User: I have a nanobody designed against a bacterial acyl carrier protein associated with serine palmitoyltransferase.

Target: MHEYQIILQALNEILQPFVTRGQAVNEDTDLVADLGLDSLKVMKILESVEDRFDISIPLNVLPDVRTVKDFALQIQKLNEDG

Starting design: QVQLQESGGGLVQAGGSLRLSCAASGTFDAIYYAGWYRQAPGKERELVASIRGHHRINYADSVKGRFTISRDNAKNTVYLQMNSLKPEDTAVYYCAVEVLYVGPTIVIYAYWGQGTQVTVSS

Predicted complex (target, then binder):
């Protein structure tokens, strides 16, 4: 499985508890606008991502993370640097 | 905006204990990261202890086993319990937080306290 696809699969698993039953989630799904995440959910997701990939996500990248794809690409970038 | 109120510093004898507090107030959705940093004269500011989210804790090697970071989410307050203090721990201690806002997008901002002096005498 390609590294991006492995990351995307893991991210989808982390997001699943916060997805409304029957809601479609794909790479273009907006984390806030489409999934309706509040601050508590975002904090849980960030912590789960940092745990899963053993990374620390820098502040300056989060404004650029809007979709599932954006998030997966940032995770991939951080893994490559590590 | 966010304001940080640090307290708990002072003069203590070697082997003693201090508890630093950093209370965050202002408009924000949540604190994601909190850390304690220190800077001794002529040295660079260094990370002492940090907590990300609820359980991702990190300590500098020089303080492991002596210092404990904790947080109280209800009070938006971060603590540093400093035991078995050594003269080498003498520094200004700074609290830093990364606060999160959820609007149309996810945004995180960093804020720093003004610092509190810790002086450990021989």

How does it sit?

Expert: CDR1 and CDR2 lie against the target's helical stretch from Ser39 to Asp51. Binder Tyr32 rests on Met43, Leu46 and Glu50, while binder Arg52, His54, His55 and Arg56 meet acidic residues including Glu47, Glu50 and Asp51. CDR3 covers the target's hydrophobic Val32, Val42, Leu59 and Leu62. Numbering is sequential along each chain, not by an antibody scheme. All structures and outcomes here come from a prediction model, without experimental confirmation.

User: Starting with this as the parent sequence, what does Gly53 to Val do in CDR2?

Expert: Predicted affinity decreases sharply. Glycine only grazes target Met43 and Glu47. Valine presses against both, but binder Tyr32 and His54 lose contact with Met43, suggesting that the added bulk displaces its neighbours.

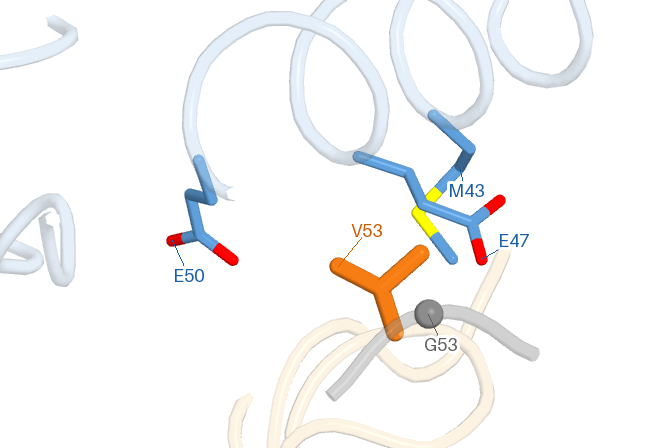
Gly53 to Val near Met43, Glu47 and Glu50, with the old side chain gray, the new orange and target residues blue. Here and below, any dashes link polar atoms that lie close in one sampled model; the text counts only contacts that most of the models share.

User: What about Arg52 to Lys with Gly103 to Tyr?

Expert: The pair brings a large decrease in predicted affinity. Arg52 had formed a salt bridge with target Glu50, and Gly103 in CDR3 had brushed target Val32. The variant has no reliable modelled placement, and this trial cannot separate the substitutions.

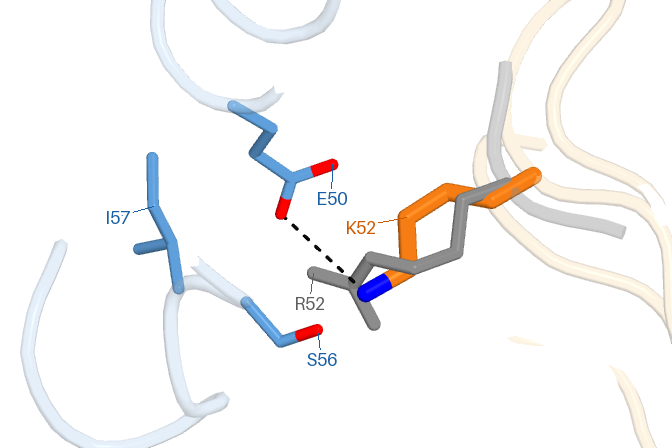
Arg52 to Lys, with target Glu50, Ser56 and Ile57.

User: And Val102 to Trp in CDR3?

Expert: Predicted affinity decreases steeply, and the model cannot place the binder confidently. Valine sits among target Val32, Ser39 and Val42, a space probably too small for tryptophan's double ring.

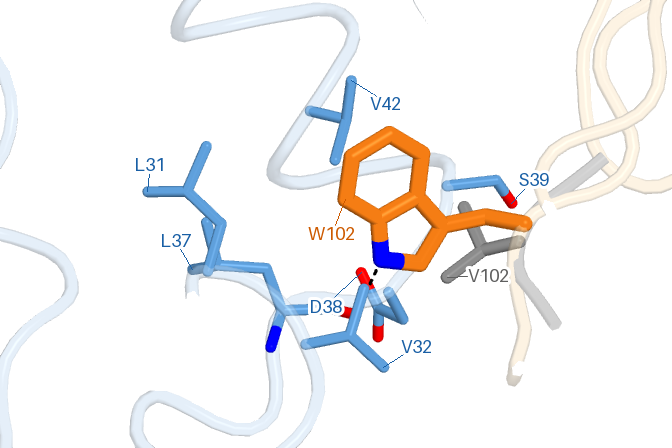
Val102 to Trp, with target Val32, Ser39 and Val42.

User: How does Tyr32 to Ile fare?

Expert: It decreases predicted affinity. Tyrosine hydrogen bonds to target Glu50 and the Glu47 backbone. Isoleucine keeps Leu46 and reaches Leu59, but lacks a hydroxyl and gives up both bonds along with the Met43 contact.

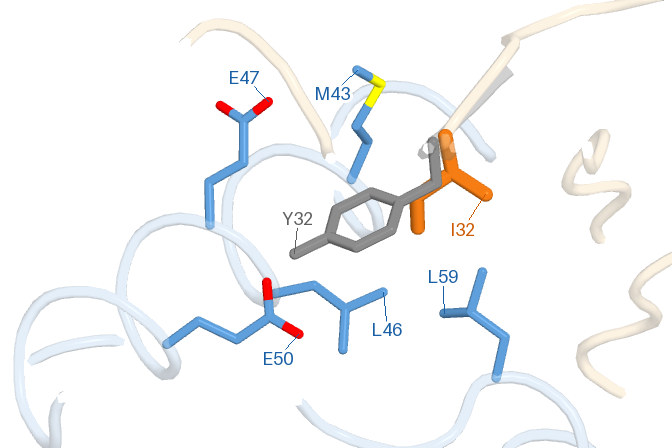
Tyr32 to Ile, with target Met43, Leu46, Glu47, Glu50 and Leu59.

User: What happens with His54 to Phe?

Expert: Predicted affinity increases, and this becomes the parent sequence. Phenylalanine loses histidine's side-chain hydrogen bond to target Glu47, but keeps the one from its own backbone and lies against Met43 and Glu47. A nonpolar ring may suit the methionine better. Contacts also shift elsewhere: binder His55 loses hydrogen bonds, while binder Arg56 gains a salt bridge to target Glu50 and Thr105 engages target Pro63.

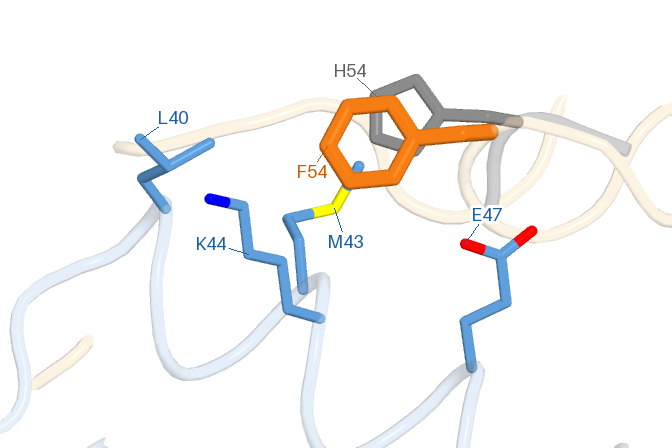
His54 to Phe, with target Leu40, Met43, Lys44 and Glu47.

User: What about Pro104 to Tyr with Ile108 to Tyr, both in CDR3?

Expert: Together they decrease predicted affinity. Position 104 hardly meets the target either way. Tyr108 keeps target Leu59 but trades hydrophobic Leu62 for polar Asn60, and binder Thr105 loses Pro63. Either that trade or losing proline's rigidity could be responsible.

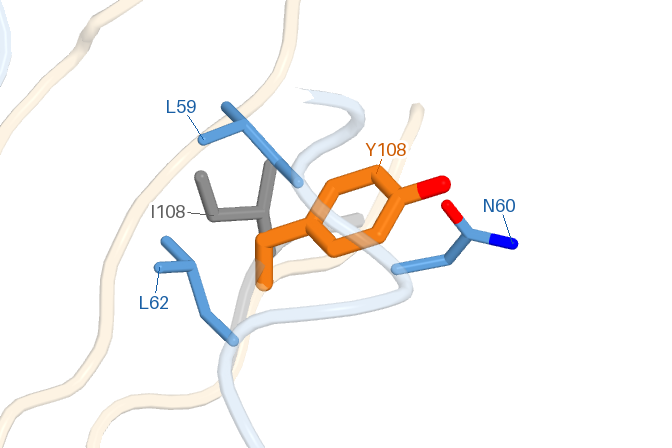
Ile108 to Tyr, with target Leu59, Asn60 and Leu62.

User: And Ile108 to Met?

Expert: This increases predicted affinity and is carried into the parent sequence. Both residues touch target Leu59 and Leu62, so the contacts don't explain the gain. Flexible, unbranched methionine may simply fit the leucines more comfortably.

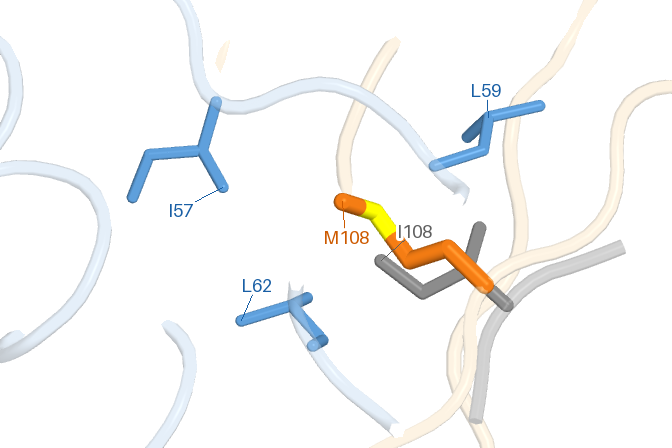
Ile108 to Met, with target Ile57, Leu59 and Leu62.

User: What does Gly53 to Ser do alongside Ala110 to Asn?

Expert: There is a large decrease in predicted affinity. Serine presses on target Glu47, which glycine only grazed, and binder Arg56 loses its contact there. Position 110 in CDR3 stays at the fringe of target Leu59. Crowding at 53 would agree with the valine trial, though Asn110 could contribute.

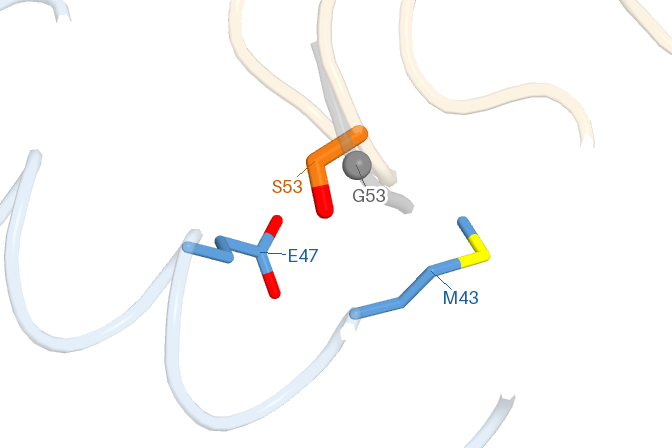
Gly53 to Ser, with target Met43 and Glu47.

User: How about Thr105 to Arg?

Expert: Predicted affinity is essentially unchanged, so the parent sequence stays. Like threonine, arginine touches target Arg66. It adds a hydrogen bond to the target's Pro63 backbone, perhaps offset by bringing two positive charges together.

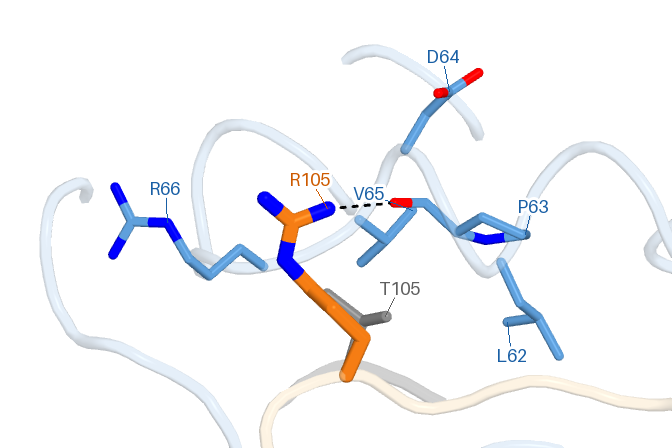
Thr105 to Arg, with target Pro63 and Arg66.

User: What about Tyr32 to Leu with Met108 to Tyr?

Expert: Predicted affinity decreases greatly, with no dependable pose to inspect. Leucine cannot make tyrosine's hydrogen bond to target Glu50, and a rigid ring replaces the methionine that lay on target Leu59 and Leu62. Either or both could matter.

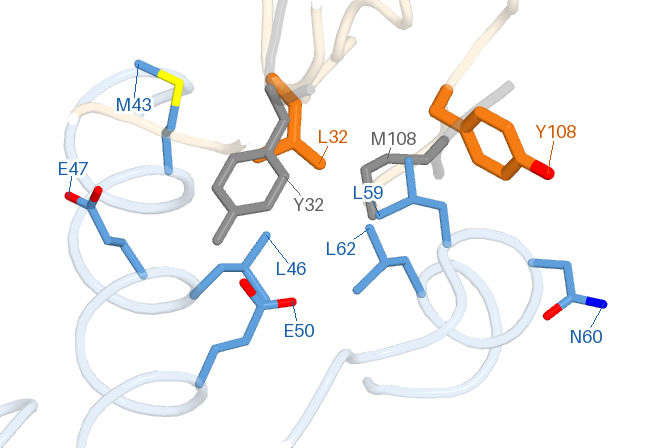
Tyr32 to Leu and Met108 to Tyr, with target Met43, Leu46, Glu47, Glu50, Leu59 and Leu62.

User: And Arg52 to Lys by itself?

Expert: Predicted affinity holds steady, and the parent sequence keeps arginine. Lysine loses target Ser56 but preserves the Glu50 salt bridge, so positive charge seems sufficient. That points to Tyr103 as the problem in the earlier pair, although the parent sequence has since changed.

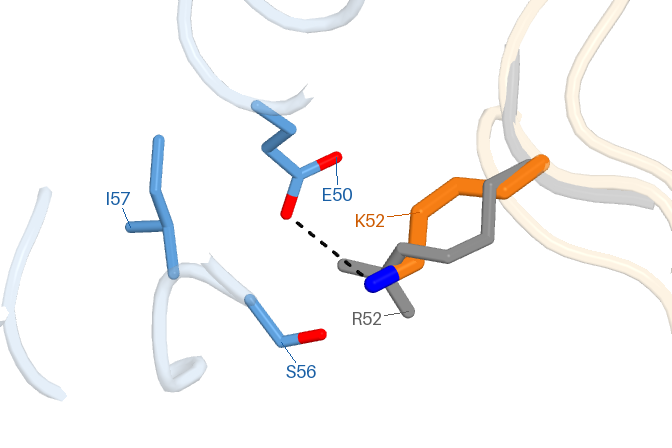
Arg52 to Lys, with target Glu50, Ser56 and Ile57.

User: What does Thr105 to Ile do?

Expert: It leaves predicted affinity about the same and is not kept. Isoleucine retains target Arg66 and adds Pro63, while binder Val102 loses target Val32. Position 105 appears to accept quite different chemistries.

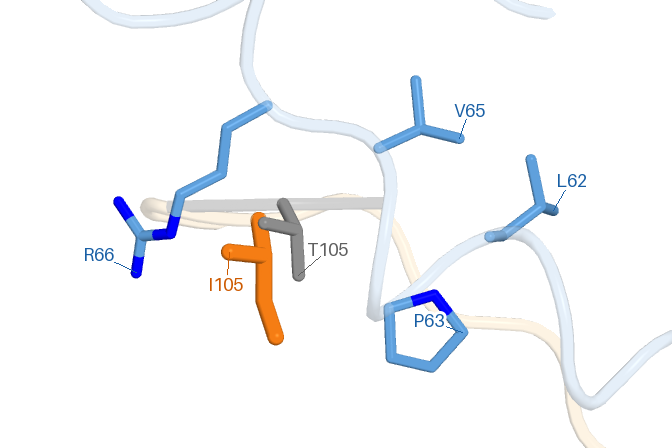
Thr105 to Ile, with target Pro63 and Arg66.

User: What about Arg56 to Leu with Leu100 to Ile?

Expert: Predicted affinity increases, and both enter the parent sequence. Leu56 gives up arginine's salt bridges to target Glu50, Asp51 and Asp54 but still rests against Glu47, Glu50 and Asp51. In CDR3, Ile100 keeps target Val42 and adds Met43. Exposed salt bridges often contribute little because water competes for the charges, so nonpolar contact may compensate. Neither substitution can be credited alone.

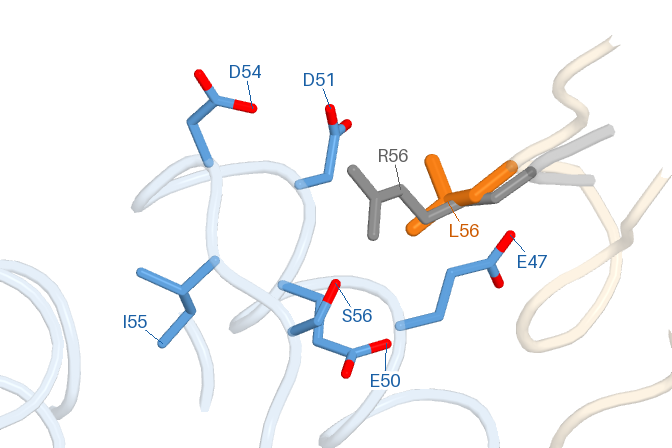
Arg56 to Leu, with target Glu47, Glu50, Asp51 and Asp54.

User: How does Val102 to Leu fare?

Expert: Predicted affinity barely moves, and valine stays. Leucine keeps target Ser39 and Val42 and exchanges Val32 for Asp38. The site seems to accommodate one more carbon, though not tryptophan's bulk.

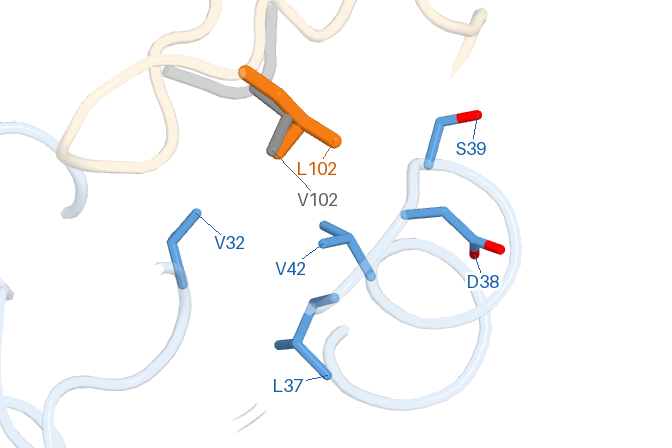
Val102 to Leu, with target Val32, Asp38, Ser39 and Val42.

User: And Tyr32 to Arg?

Expert: The decrease in predicted affinity is large. Arginine forms a salt bridge with target Glu50, bonds to the Ile57 backbone and still touches Met43 and Leu46. However, tyrosine's hydrogen bonds to the Leu46 and Glu47 backbone disappear. Complementary charge apparently cannot replace the ring and hydroxyl.

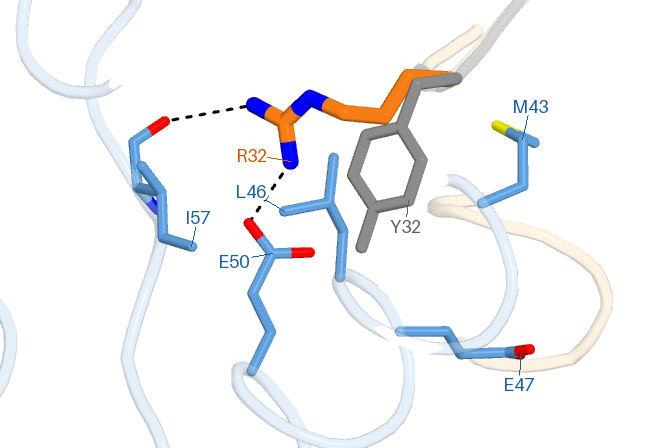
Tyr32 to Arg, with target Met43, Leu46, Glu47, Glu50 and Ile57.

User: What about Ile31 to Phe with Tyr32 to Asn?

Expert: Predicted affinity decreases markedly. Position 31 only skims target Met43 in either form. The short Asn32 retains just Met43, losing Leu46, Glu47, Glu50 and tyrosine's hydrogen bonds. That is the likelier cause, though it is not isolated here.

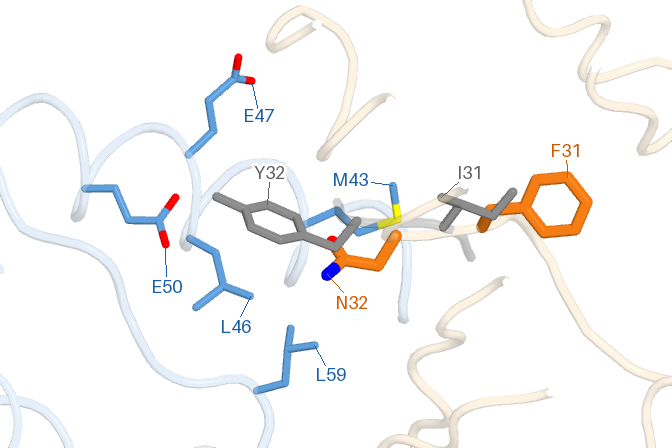
Ile31 to Phe and Tyr32 to Asn, with target Met43, Leu46, Glu47 and Glu50.

User: What happens with Ala30 to Ile in CDR1?

Expert: A decrease in predicted affinity follows. Alanine touches target Met43, and isoleucine adds Ser39 and Leu40, yet binder Thr105 loses its hold on target Pro63. The larger side chain may shift how the whole binder sits.

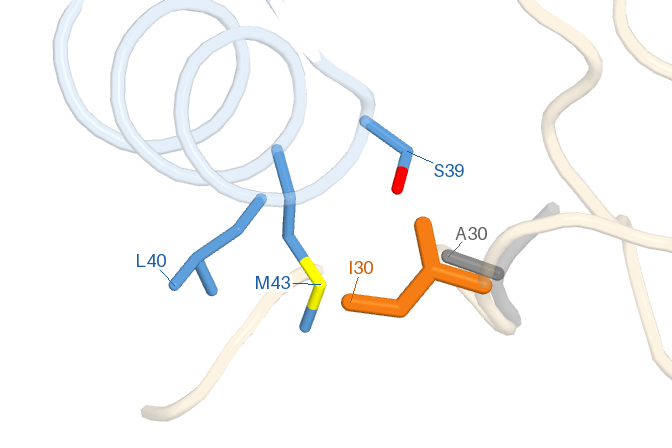
Ala30 to Ile, with target Ser39, Leu40 and Met43.

User: And Thr105 to Arg with Met108 to Ile?

Expert: This combination decreases predicted affinity sharply. Arg105 keeps the hydrogen bond to the target's Pro63 backbone but no longer lies against that residue, and it puts positive charge beside target Arg66. Ile108 touches target Leu59 and Leu62, whereas methionine in this parent sequence touches only Leu59. Earlier trials found Arg105 neutral and favored Met108, which casts suspicion on the isoleucine, but the contacts don't account for so large a drop.

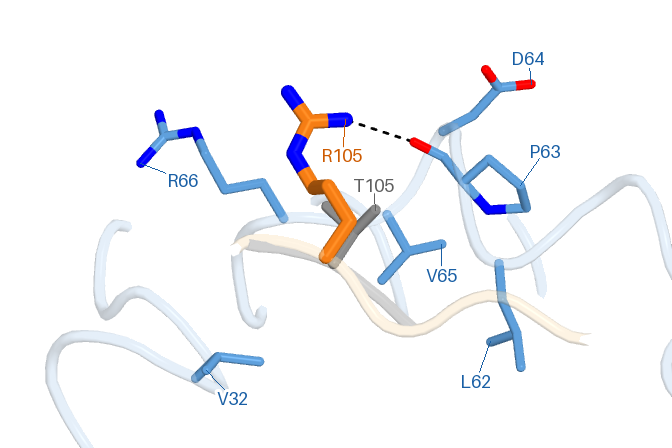
Thr105 to Arg, with target Pro63 and Arg66.

User: What does Gly103 to Ile do?

Expert: It decreases predicted affinity. Isoleucine, like glycine, scarcely reaches target Val32, and binder Thr105 loses its contact and hydrogen bond with target Pro63. The loop may need glycine's backbone freedom, which would also fit the trial containing Tyr103.

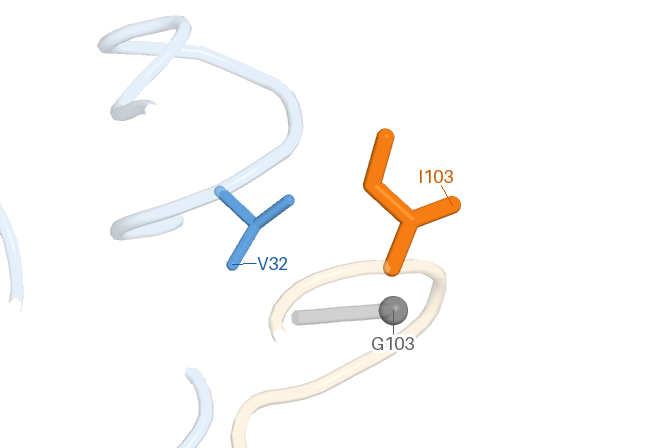
Gly103 to Ile, with target Val32.

User: Which design is best overall?

Expert: It is the parent sequence carrying His54 to Phe, Arg56 to Leu, Leu100 to Ile and Ile108 to Met. Its predicted affinity is far higher than the starting design's, and its interface is modelled with confidence.

Final design: QVQLQESGGGLVQAGGSLRLSCAASGTFDAIYYAGWYRQAPGKERELVASIRGFHLINYADSVKGRFTISRDNAKNTVYLQMNSLKPEDTAVYYCAVEVIYVGPTIVMYAYWGQGTQVTVSS

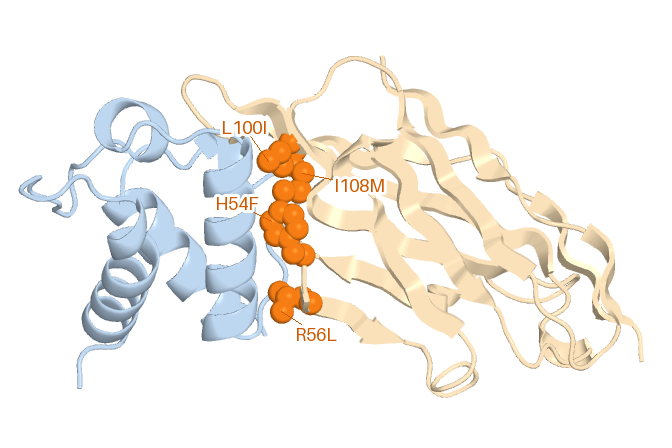
The final complex, with the target pale blue, the binder pale orange and side chains that differ from the start as orange spheres.

User: What does this target want from a binder?

Expert: The predictions favor tyrosine at binder position 32, with its ring on target Met43 and Leu46 and hydrogen bonds to Glu50 and the helix backbone. In CDR2 they favor a positive charge at 52 for target Glu50 and phenylalanine at 54 over target Leu40 and Met43, with binder His55 bonding to target Glu47. Position 56 need not be charged despite its acidic surroundings, since leucine does well there when paired with Ile100.

In CDR3, they favor moderately sized hydrophobic side chains: isoleucine at 100 and valine or leucine at 102 around target Val42, and methionine at 108 on target Leu59. Binder Ile106 covers target Val42 and Leu62 but is never varied, while position 105 tolerates several single substitutions.

The predictions argue against replacing Tyr32, enlarging Ala30, Gly53 or Gly103, or putting tryptophan at 102. Tyrosine at 108 is also doubtful, though it appears only in pairs. Extra contacts or salt bridges do not reliably increase predicted affinity, especially when they come at the cost of existing ones.